Side-chain preferences of an antibody against a Vibrio WGR domain

A loop glutamine stood out in this site on a WGR domain-containing protein from Vibrio, because both chains of the starting antibody Fv gathered around it. Every structure here was computed, and every verdict on binding came from a prediction, not a measurement.

Target: MPRSDLDGLDISTIKFKMYHCNDNGSNKLWGYTCLGADTLVVYGAKGQKLNFYRKTHQSELLARNYIDKKVKEKMKKQYQFTQINCFSKNELRFATP

Starting Fv: VH: QVQLQESGPGLVKPSETLSLTCTVSGFPIEINFWHWVRQAPGKGLEWLGVIPSKDLTYYNTPFTSRLTISVDTSKNQFSLKLSSVTAADTAVYYCARSNLRALDHWGQGTLVTVSS VL: EIVLTQSPDFQSVTPKEKVTITCRASQSVGSYLHWYQQKPDQSPKLLIKHASTLESGIPSRFSGSGSGTDFTLTINSLEAEDAATYYCQQSNNFPYTFGQGTKLEIK

The predicted pose of the binder on its target:
């Protein structure tokens, strides 16, 4: 079950490492950051609100291992790192508690 | 404006290691993917490999045992090492950038000759 | 590995004529097929990306079409400066692969 995505977190201060790919003419985005044992992810189509989720792991090491694996999967699909970005709250779509 | 420039020795002896560096200007090497491509005299283009990040590379099948591509982000450079070279490795070597899968910027190329 | 076969290997062409070069892939590459121009003693230059998108700065007489396995590069009114070797290249999968090339000469 996803937990509340803004549980005391100021999303506007979070710097996401953004990746971009072309998927048969569609521009897709995926981005992440790690905060301790949490992984924060944004994803979706370029030019639309991005989906946000937060996943808590049992340790910081497990969070890092999870995200390192995800990054390799994205690069195999030829997502390429493009920029670091921050998002305002209204640029993101959050899970409803 | 992105510029790529290959550098390294133009002559390499058989069985030795061919070593080239691509210097990237006007664009951070951490962004996009960086490739090596070669062209033997009078022949077509041959893709050698790509380095998406310092910890991930993909190589063309014939080169998996001999080819190493690496990146030095502090110098904004990436490099090619090809071990155990023969005359068949004589070619013009190009570095290139890909943007969303297309090779949109190329270096001017450097000829490497493998000869005794 | 995906093999790209271009046709023809060589063509001698009169200025102002329409030129068509084909590229056939051994398996589907979707829209991840690109065209490059290489003039003698020069680096390749990207002409068409993603099958049909003209790269910035490339003359509009160049166009690309196709998807899946069959692709075409068209030069609608050949200019003298278009004498070059043309390559298709797929980026659907690593390893990337190039066609064998098509050399165009001016009659």
């Amino acid at each position: 079950m996803p937990r509340s995505d803004l549980d005391g977190l100021d999303i506007s201060t979070i710097k996401f490492k953004m990746y971009h790919c072309n998927d048969n003419g569609s521009n897709k985005l995926w981005g992440y950051t790690c905060l301790g044992a949490d992984t924060l992810v944004v994803y979706g189509a370029k030019g639309q609100k991005l989906n946000f989720y937060r996943k808590t792991h049992q340790s910081e090491l497990l969070a890092r291992n999870y995200i390192d694996k995800k990054v390799k999967e994205k690069m195999k699909k030829q997502y390429q790192f493009t920029q670091i970005n921050c998002f305002s709250k209204n640029e993101l779509r959050f899970a409803t508690p | 404006q992105v510029q790529l420039q290959e550098s390294g020795p133009g002559l390499v002896k058989p069985s030795e290691t061919l070593s080239l560096t691509c210097t990237v200007s006007g664009f951070p090497i951490e962004i996009n993917f960086w490739h090596w491509v070669r062209q033997a005299p009078g022949k077509g283009l041959e893709w050698l490999g790509v380095i998406p990040s310092k910890d991930l590379t993909y190589y063309n099948t014939p080169f998996t045992s001999r080819l190493t591509i690496s990146v030095d982000t502090s110098k904004n450079q990436f490099s090619l090492k090809l071990s155990s070279v023969t005359a068949a490795d004589t070619a013009v070597y190009y570095c290139a950038r890909s943007n969303l899968r297309a090779l949109d910027h190329w270096g001017q190329g450097t000829l490497v000759t493998v000869s005794s | 590995e995906i093999v790209l076969t271009q046709s023809p290997d060589f063509q001698s062409v009169t200025p102002k004529e329409k030129v068509t070069i084909t590229c056939r892939a051994s398996q589907s590459v979707g829209s991840y097929l690109h065209w490059y121009q290489q003039k003698p003693d020069q680096s390749p230059k990207l002409l068409i990306k993603h099958a049909s998108t003209l790269e910035s700065g490339i003359p509009s007489r160049f166009s690309g079409s196709g998807s899946g396995t069959d692709f075409t590069l068209t030069i609608n009114s050949l200019e003298a400066e278009d004498a070059a070797t043309y390559y298709c290249q797929q980026s659907n999968n690593f390893p990337y692969t190039f066609g064998q090339g098509t050399k165009l000469e001016i009659k």

Numbering is sequential along each chain. Antibody residues carry VH or VL, and unprefixed residues belong to the target. That glutamine, Gln78, met VH Phe33, VH Arg101 and CDR-L3. Elsewhere, VH covered the helix bearing Met75 and the strand from Gln80 to Thr82, while VL reached Asn22 and Asn24. Each candidate was made from the best design so far, the reference, and compared with it.

For the VL Tyr32His variant, predicted binding was far stronger than the starting design's. This CDR-L1 tyrosine had rested on Asn22 and hydrogen-bonded to the backbones of Asn22 and Asn24. Histidine lay against Asp23 and Asn24, bonding to both backbone and side chain of the latter, so a compact polar ring probably suited this turn better. VH Phe33 also gained contact with Met75, and VH Arg101 lost a bond to the Lys77 backbone. This candidate became the reference.

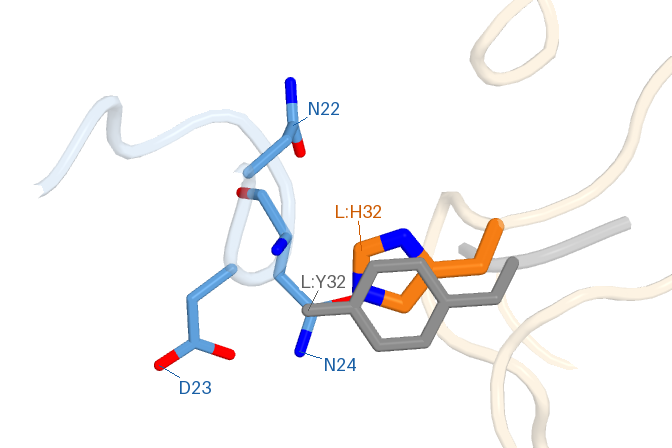
VL Tyr32His beside Asn22, Asp23 and Asn24, with the old side chain gray, the new one orange and target residues blue. These views use one predicted model apiece and draw its polar contacts as dashes; the text counts only contacts that most of the models share.

In the VH Arg101Ser variant, the modelled hold on the target was far weaker. In the reference, this CDR-H3 arginine bridged two segments, bonding to the Asn22 backbone while lying against Gln78. Serine was presumably too short to do so, although the variant could not be placed reliably enough to tell. Arginine stayed.

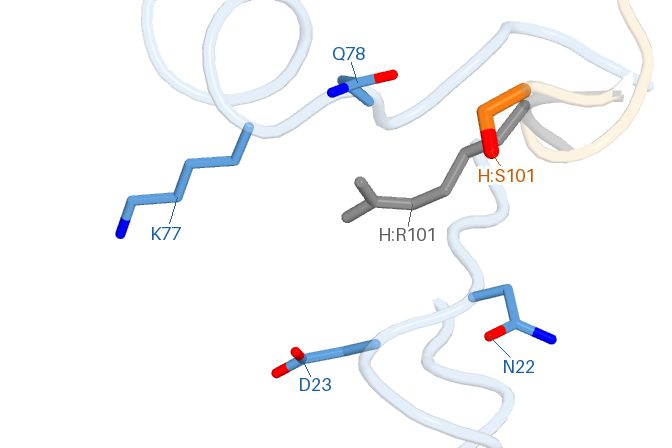
VH Arg101Ser laid onto the reference pose, near Asn22, Asp23, Lys77 and Gln78.

Relative to the reference, VH Leu56Tyr made the Fv a better predicted binder. The CDR-H2 leucine had touched only Met75, whereas tyrosine extended along the helix to Val71 and Lys72 as well. Covering more of that surface plausibly outweighed the contact lost between VH Ser53 and Met75. The mutation was carried forward.

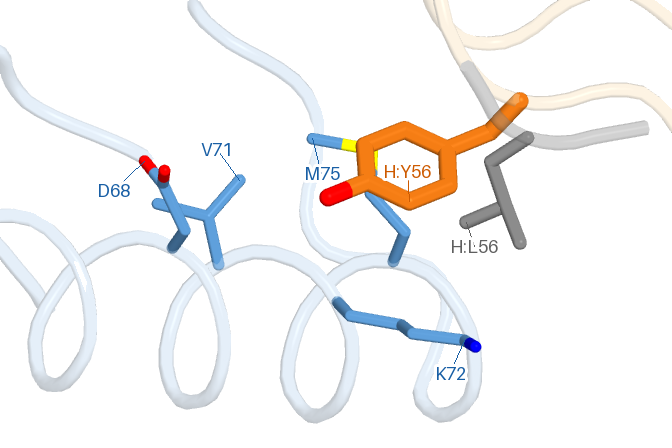
VH Leu56Tyr with Asp68, Val71, Lys72 and Met75.

With VH Arg101Gln, binding was expected to be much weaker than the reference's. No trustworthy pose emerged to show what became of the contacts with Asn22 and Gln78. Glutamine can donate hydrogen bonds but is shorter and uncharged, which suggested that polarity alone was insufficient. It was not kept.

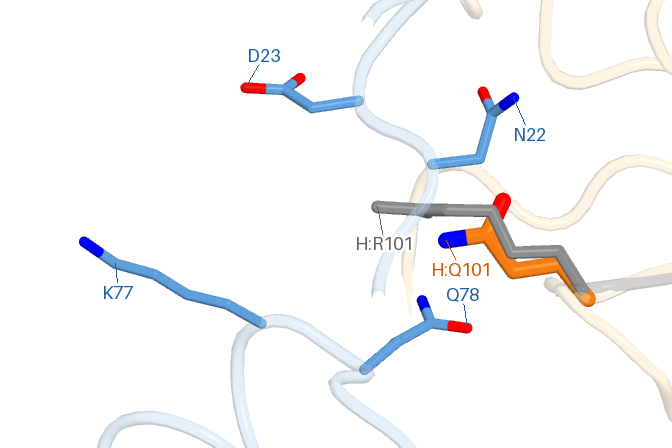
VH Arg101Gln superimposed on the reference pose, with Asn22, Asp23, Lys77 and Gln78.

In the VL His32Asp candidate, the computed grip was far weaker. The histidine's packing and its hydrogen bonds to Asn24 disappeared, and the new carboxylate sat close to Asp23. Repulsion between like charges probably compounded the loss, and histidine was retained.

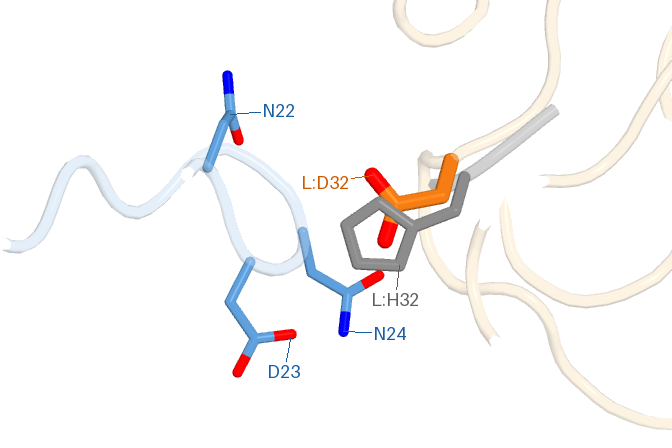
VL His32Asp beside Asn22, Asp23 and Asn24.

Against the reference, VL Ser91Asn gave a much poorer predicted binder. This CDR-L3 serine had bonded to Gln78 through its backbone, which asparagine could in principle also do. The larger side chain may have crowded the surroundings of Gln78, but the model was too uncertain to confirm that. Serine remained.

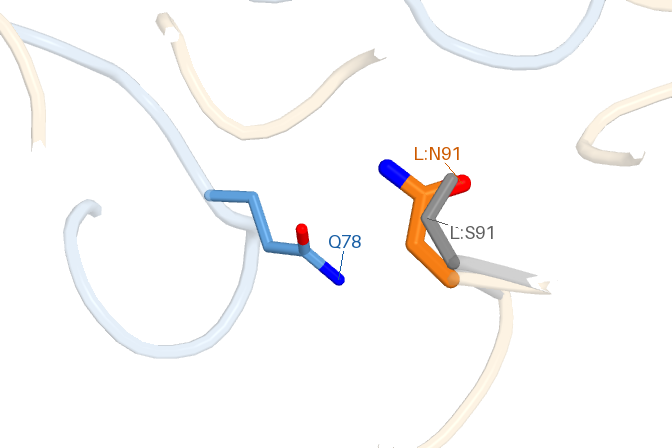
VL Ser91Asn laid onto the reference pose next to Gln78.

For VH Leu100Thr, expected binding was weaker than the reference's. The CDR-H3 leucine had nestled against His20, Cys21 and Gln80. Threonine preserved the backbone hydrogen bond to Gln80 but packed only against His20, while CDR-H2 contacts shifted along the helix. A shorter, more polar side chain seemed to cover these strands less well, so leucine stayed.

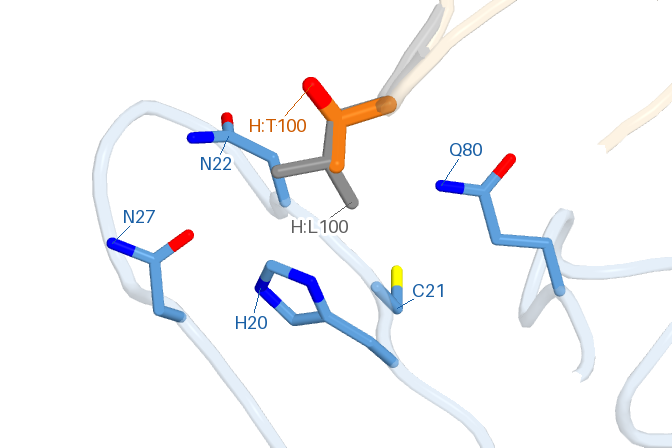
VH Leu100Thr among His20, Cys21, Asn22, Asn27 and Gln80.

In the VH Arg101Tyr variant, the predicted hold was far weaker, and the reference stood. There was no dependable structure to interpret, but aromatic bulk apparently could not replace the flexible, charged link between Asn22 and Gln78.

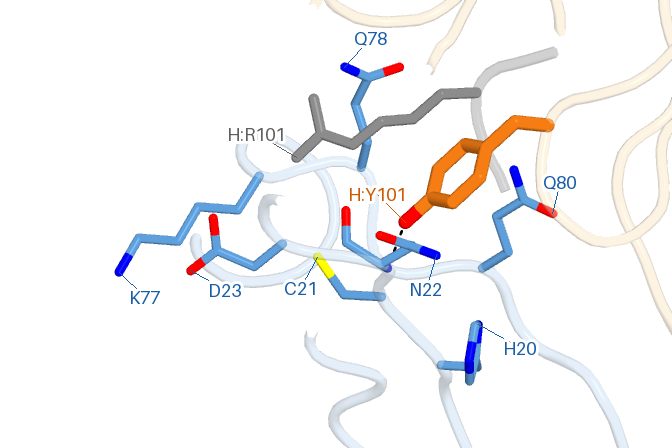
VH Arg101Tyr with His20 through Asp23, Lys77, Gln78 and Gln80.

Together, VH Ser98Asn and VL Asn92Lys made the Fv a better computed binder than the reference. In CDR-H3, the serine had only grazed Gln80, whereas asparagine hydrogen-bonded to it through both backbone and side chain. In CDR-L3, lysine made a backbone bond to Gln78, which the reference's asparagine had scarcely reached. Meanwhile, VH Asn99 lost its bond to Gln80, VH Leu100 left Cys21, and VH Tyr56 traded Lys72 for Lys76. Neither mutation was tested alone, so the credit belonged to the pair, and both entered the reference.

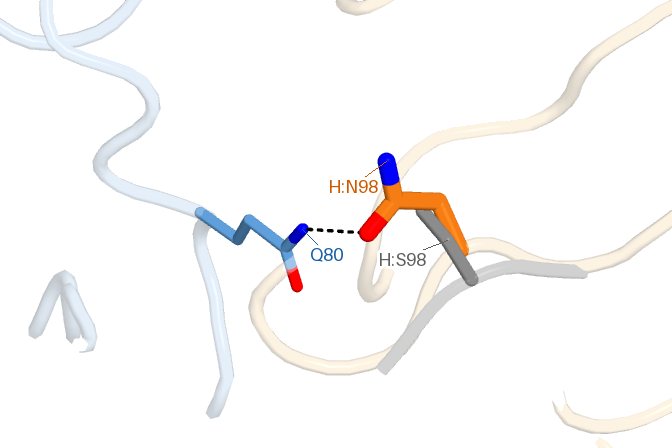
VH Ser98Asn beside Gln80.

For the VH Arg101Asn candidate, modelled binding fell far below the reference's. Asparagine bonded to the Gln78 backbone but gave up arginine's packing there and its bond to Asn22. VH Phe33 also came off Gln78, and VL His32 exchanged its bond to the Asn24 backbone for one to Asp23. Losing the bridge appeared to unsettle the neighbours, and arginine was kept.

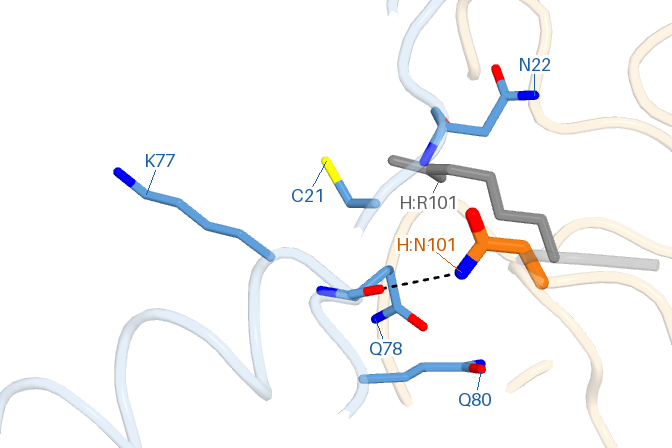
VH Arg101Asn with Cys21, Asn22, Lys77, Gln78 and Gln80.

With VH Ile31Tyr, the predicted hold was weaker. Like the CDR-H1 isoleucine, tyrosine lay against Phe81 and Thr82, but the adjacent VH Asn32 lost its hydrogen bond to Gln80. Accommodating the ring may have nudged the loop out of position. The mutation was dropped.

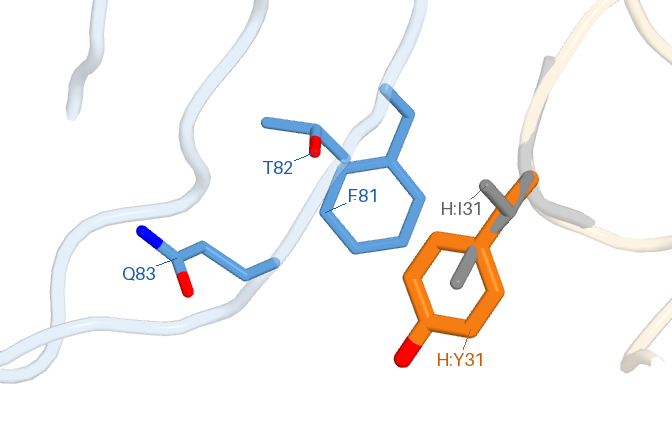
VH Ile31Tyr against Phe81, Thr82 and Gln83.

Relative to the reference, VL Ser31Gly left the Fv an equivalent binder by prediction. This CDR-L1 residue bonded to Asn24 through its backbone, and glycine did the same, which probably explained why the side chain was dispensable. The reference was unchanged.

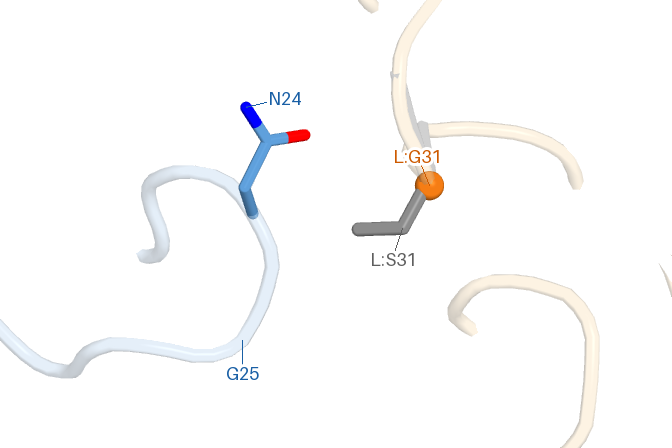
VL Ser31Gly near Asn24 and Gly25.

For VL Ser31Tyr, binding was expected to be on par with the reference's. The backbone bond persisted and the ring added packing against Asn24, with no evident benefit. Tyrosine was not adopted.

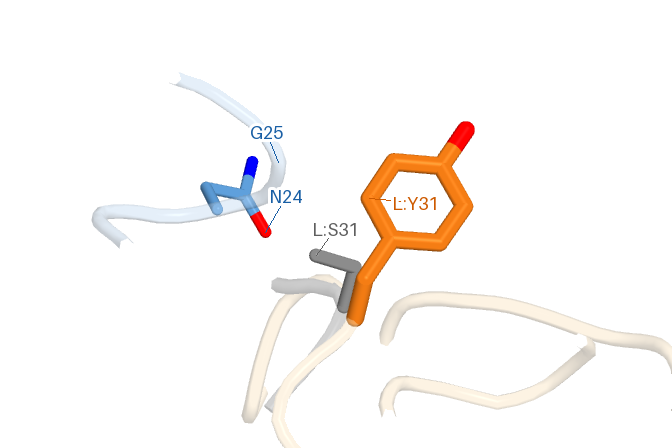
VL Ser31Tyr near Asn24 and Gly25.

In the VL Ser31Met variant, the modelled hold was essentially unchanged. Methionine also kept the backbone bond and leaned on Asn24, suggesting that this polar loop offered little reward for extra hydrophobic contact. Serine stayed.

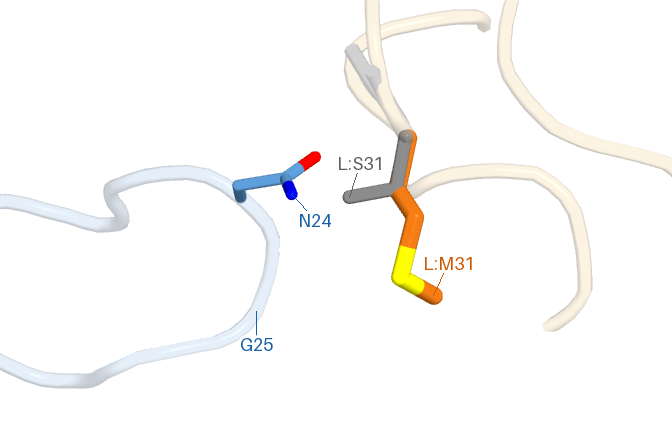
VL Ser31Met near Asn24 and Gly25.

Compared with the reference, VH Ile31Ser plus VL His32Gln made a far poorer predicted binder. Serine still touched Phe81 but replaced packing against Thr82 with a bond to its backbone. Glutamine bonded to Asn22, abandoning histidine's contacts with Asp23 and Asn24. Gln80 also lost its bonds to VH Asn32 and the VH Asn98 backbone. Either mutation or both could have been responsible, and neither was kept.

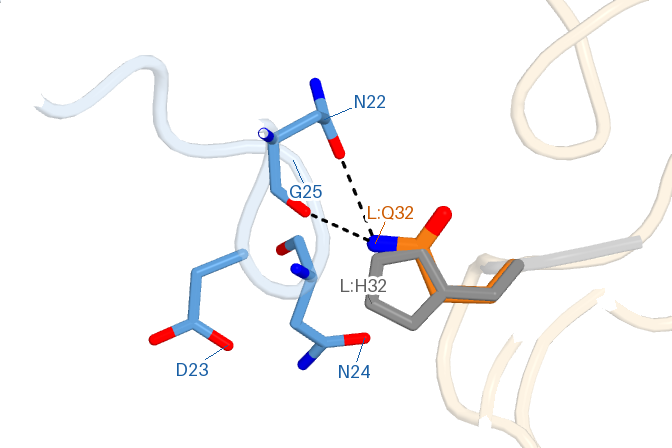
VL His32Gln with Asn22, Asp23, Asn24 and Gly25.

For VH Ile31Leu, computed binding was weaker than the reference's. Leucine retained the contacts with Phe81 and Thr82, yet VH Asn32 lost both its bond to Gln80 and its main-chain pairing with Phe81. As with tyrosine, the cost seemed to fall next door, perhaps because isoleucine's branching near the backbone helped position the loop. Isoleucine was retained.

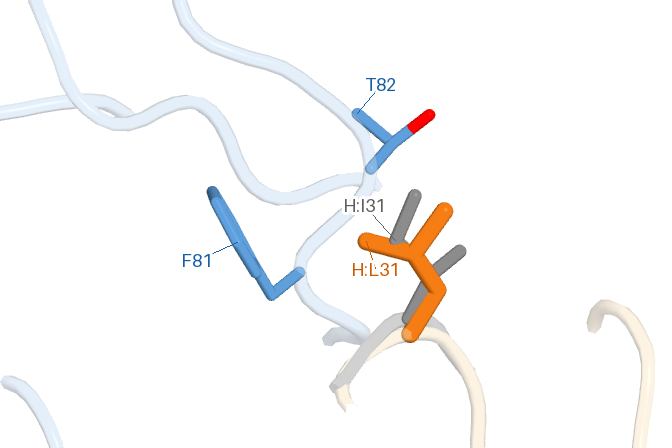
VH Ile31Leu against Phe81 and Thr82.

The best design overall combined VH Leu56Tyr and VH Ser98Asn with VL Tyr32His and VL Asn92Lys. Its interface was modelled with confidence, and its predicted binding was far stronger than the starting design's.

Best design: VH: QVQLQESGPGLVKPSETLSLTCTVSGFPIEINFWHWVRQAPGKGLEWLGVIPSKDYTYYNTPFTSRLTISVDTSKNQFSLKLSSVTAADTAVYYCARNNLRALDHWGQGTLVTVSS VL: EIVLTQSPDFQSVTPKEKVTITCRASQSVGSHLHWYQQKPDQSPKLLIKHASTLESGIPSRFSGSGSGTDFTLTINSLEAEDAATYYCQQSKNFPYTFGQGTKLEIK

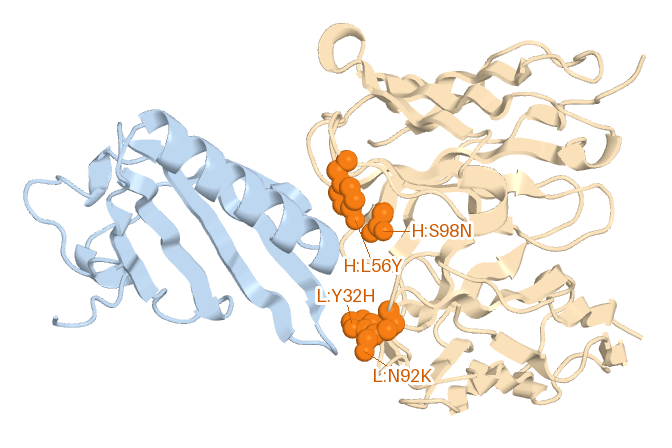
The whole complex, with the target pale blue, the antibody pale orange and side chains that differ from the start as orange spheres.

The predictions favored an interface centred on Gln78 and Gln80. Gln78 was surrounded by the aromatic VH Phe33, VL Phe94 and VL Tyr96, with backbone bonds from VL Ser91 and VL Lys92. Gln80 took polar partners in VH Asn32 and VH Asn98, the latter tested only alongside VL Lys92. Around this centre, the models preferred a long, cationic arginine at VH 101, histidine at VL 32 against the Asn24 turn, leucine at VH 100 over His20, isoleucine at VH 31 on Phe81 and Thr82, and a broad tyrosine ring at VH 56 over Met75.

They disfavored every replacement tried for VH Arg101, negative charge beside Asp23, the larger asparagine at VL 91, the smaller threonine at VH 100, and changes at VH 31 that cost VH Asn32 its hydrogen bonding. VL 31, which bonded through its backbone, accepted small and large side chains alike with no predicted gain.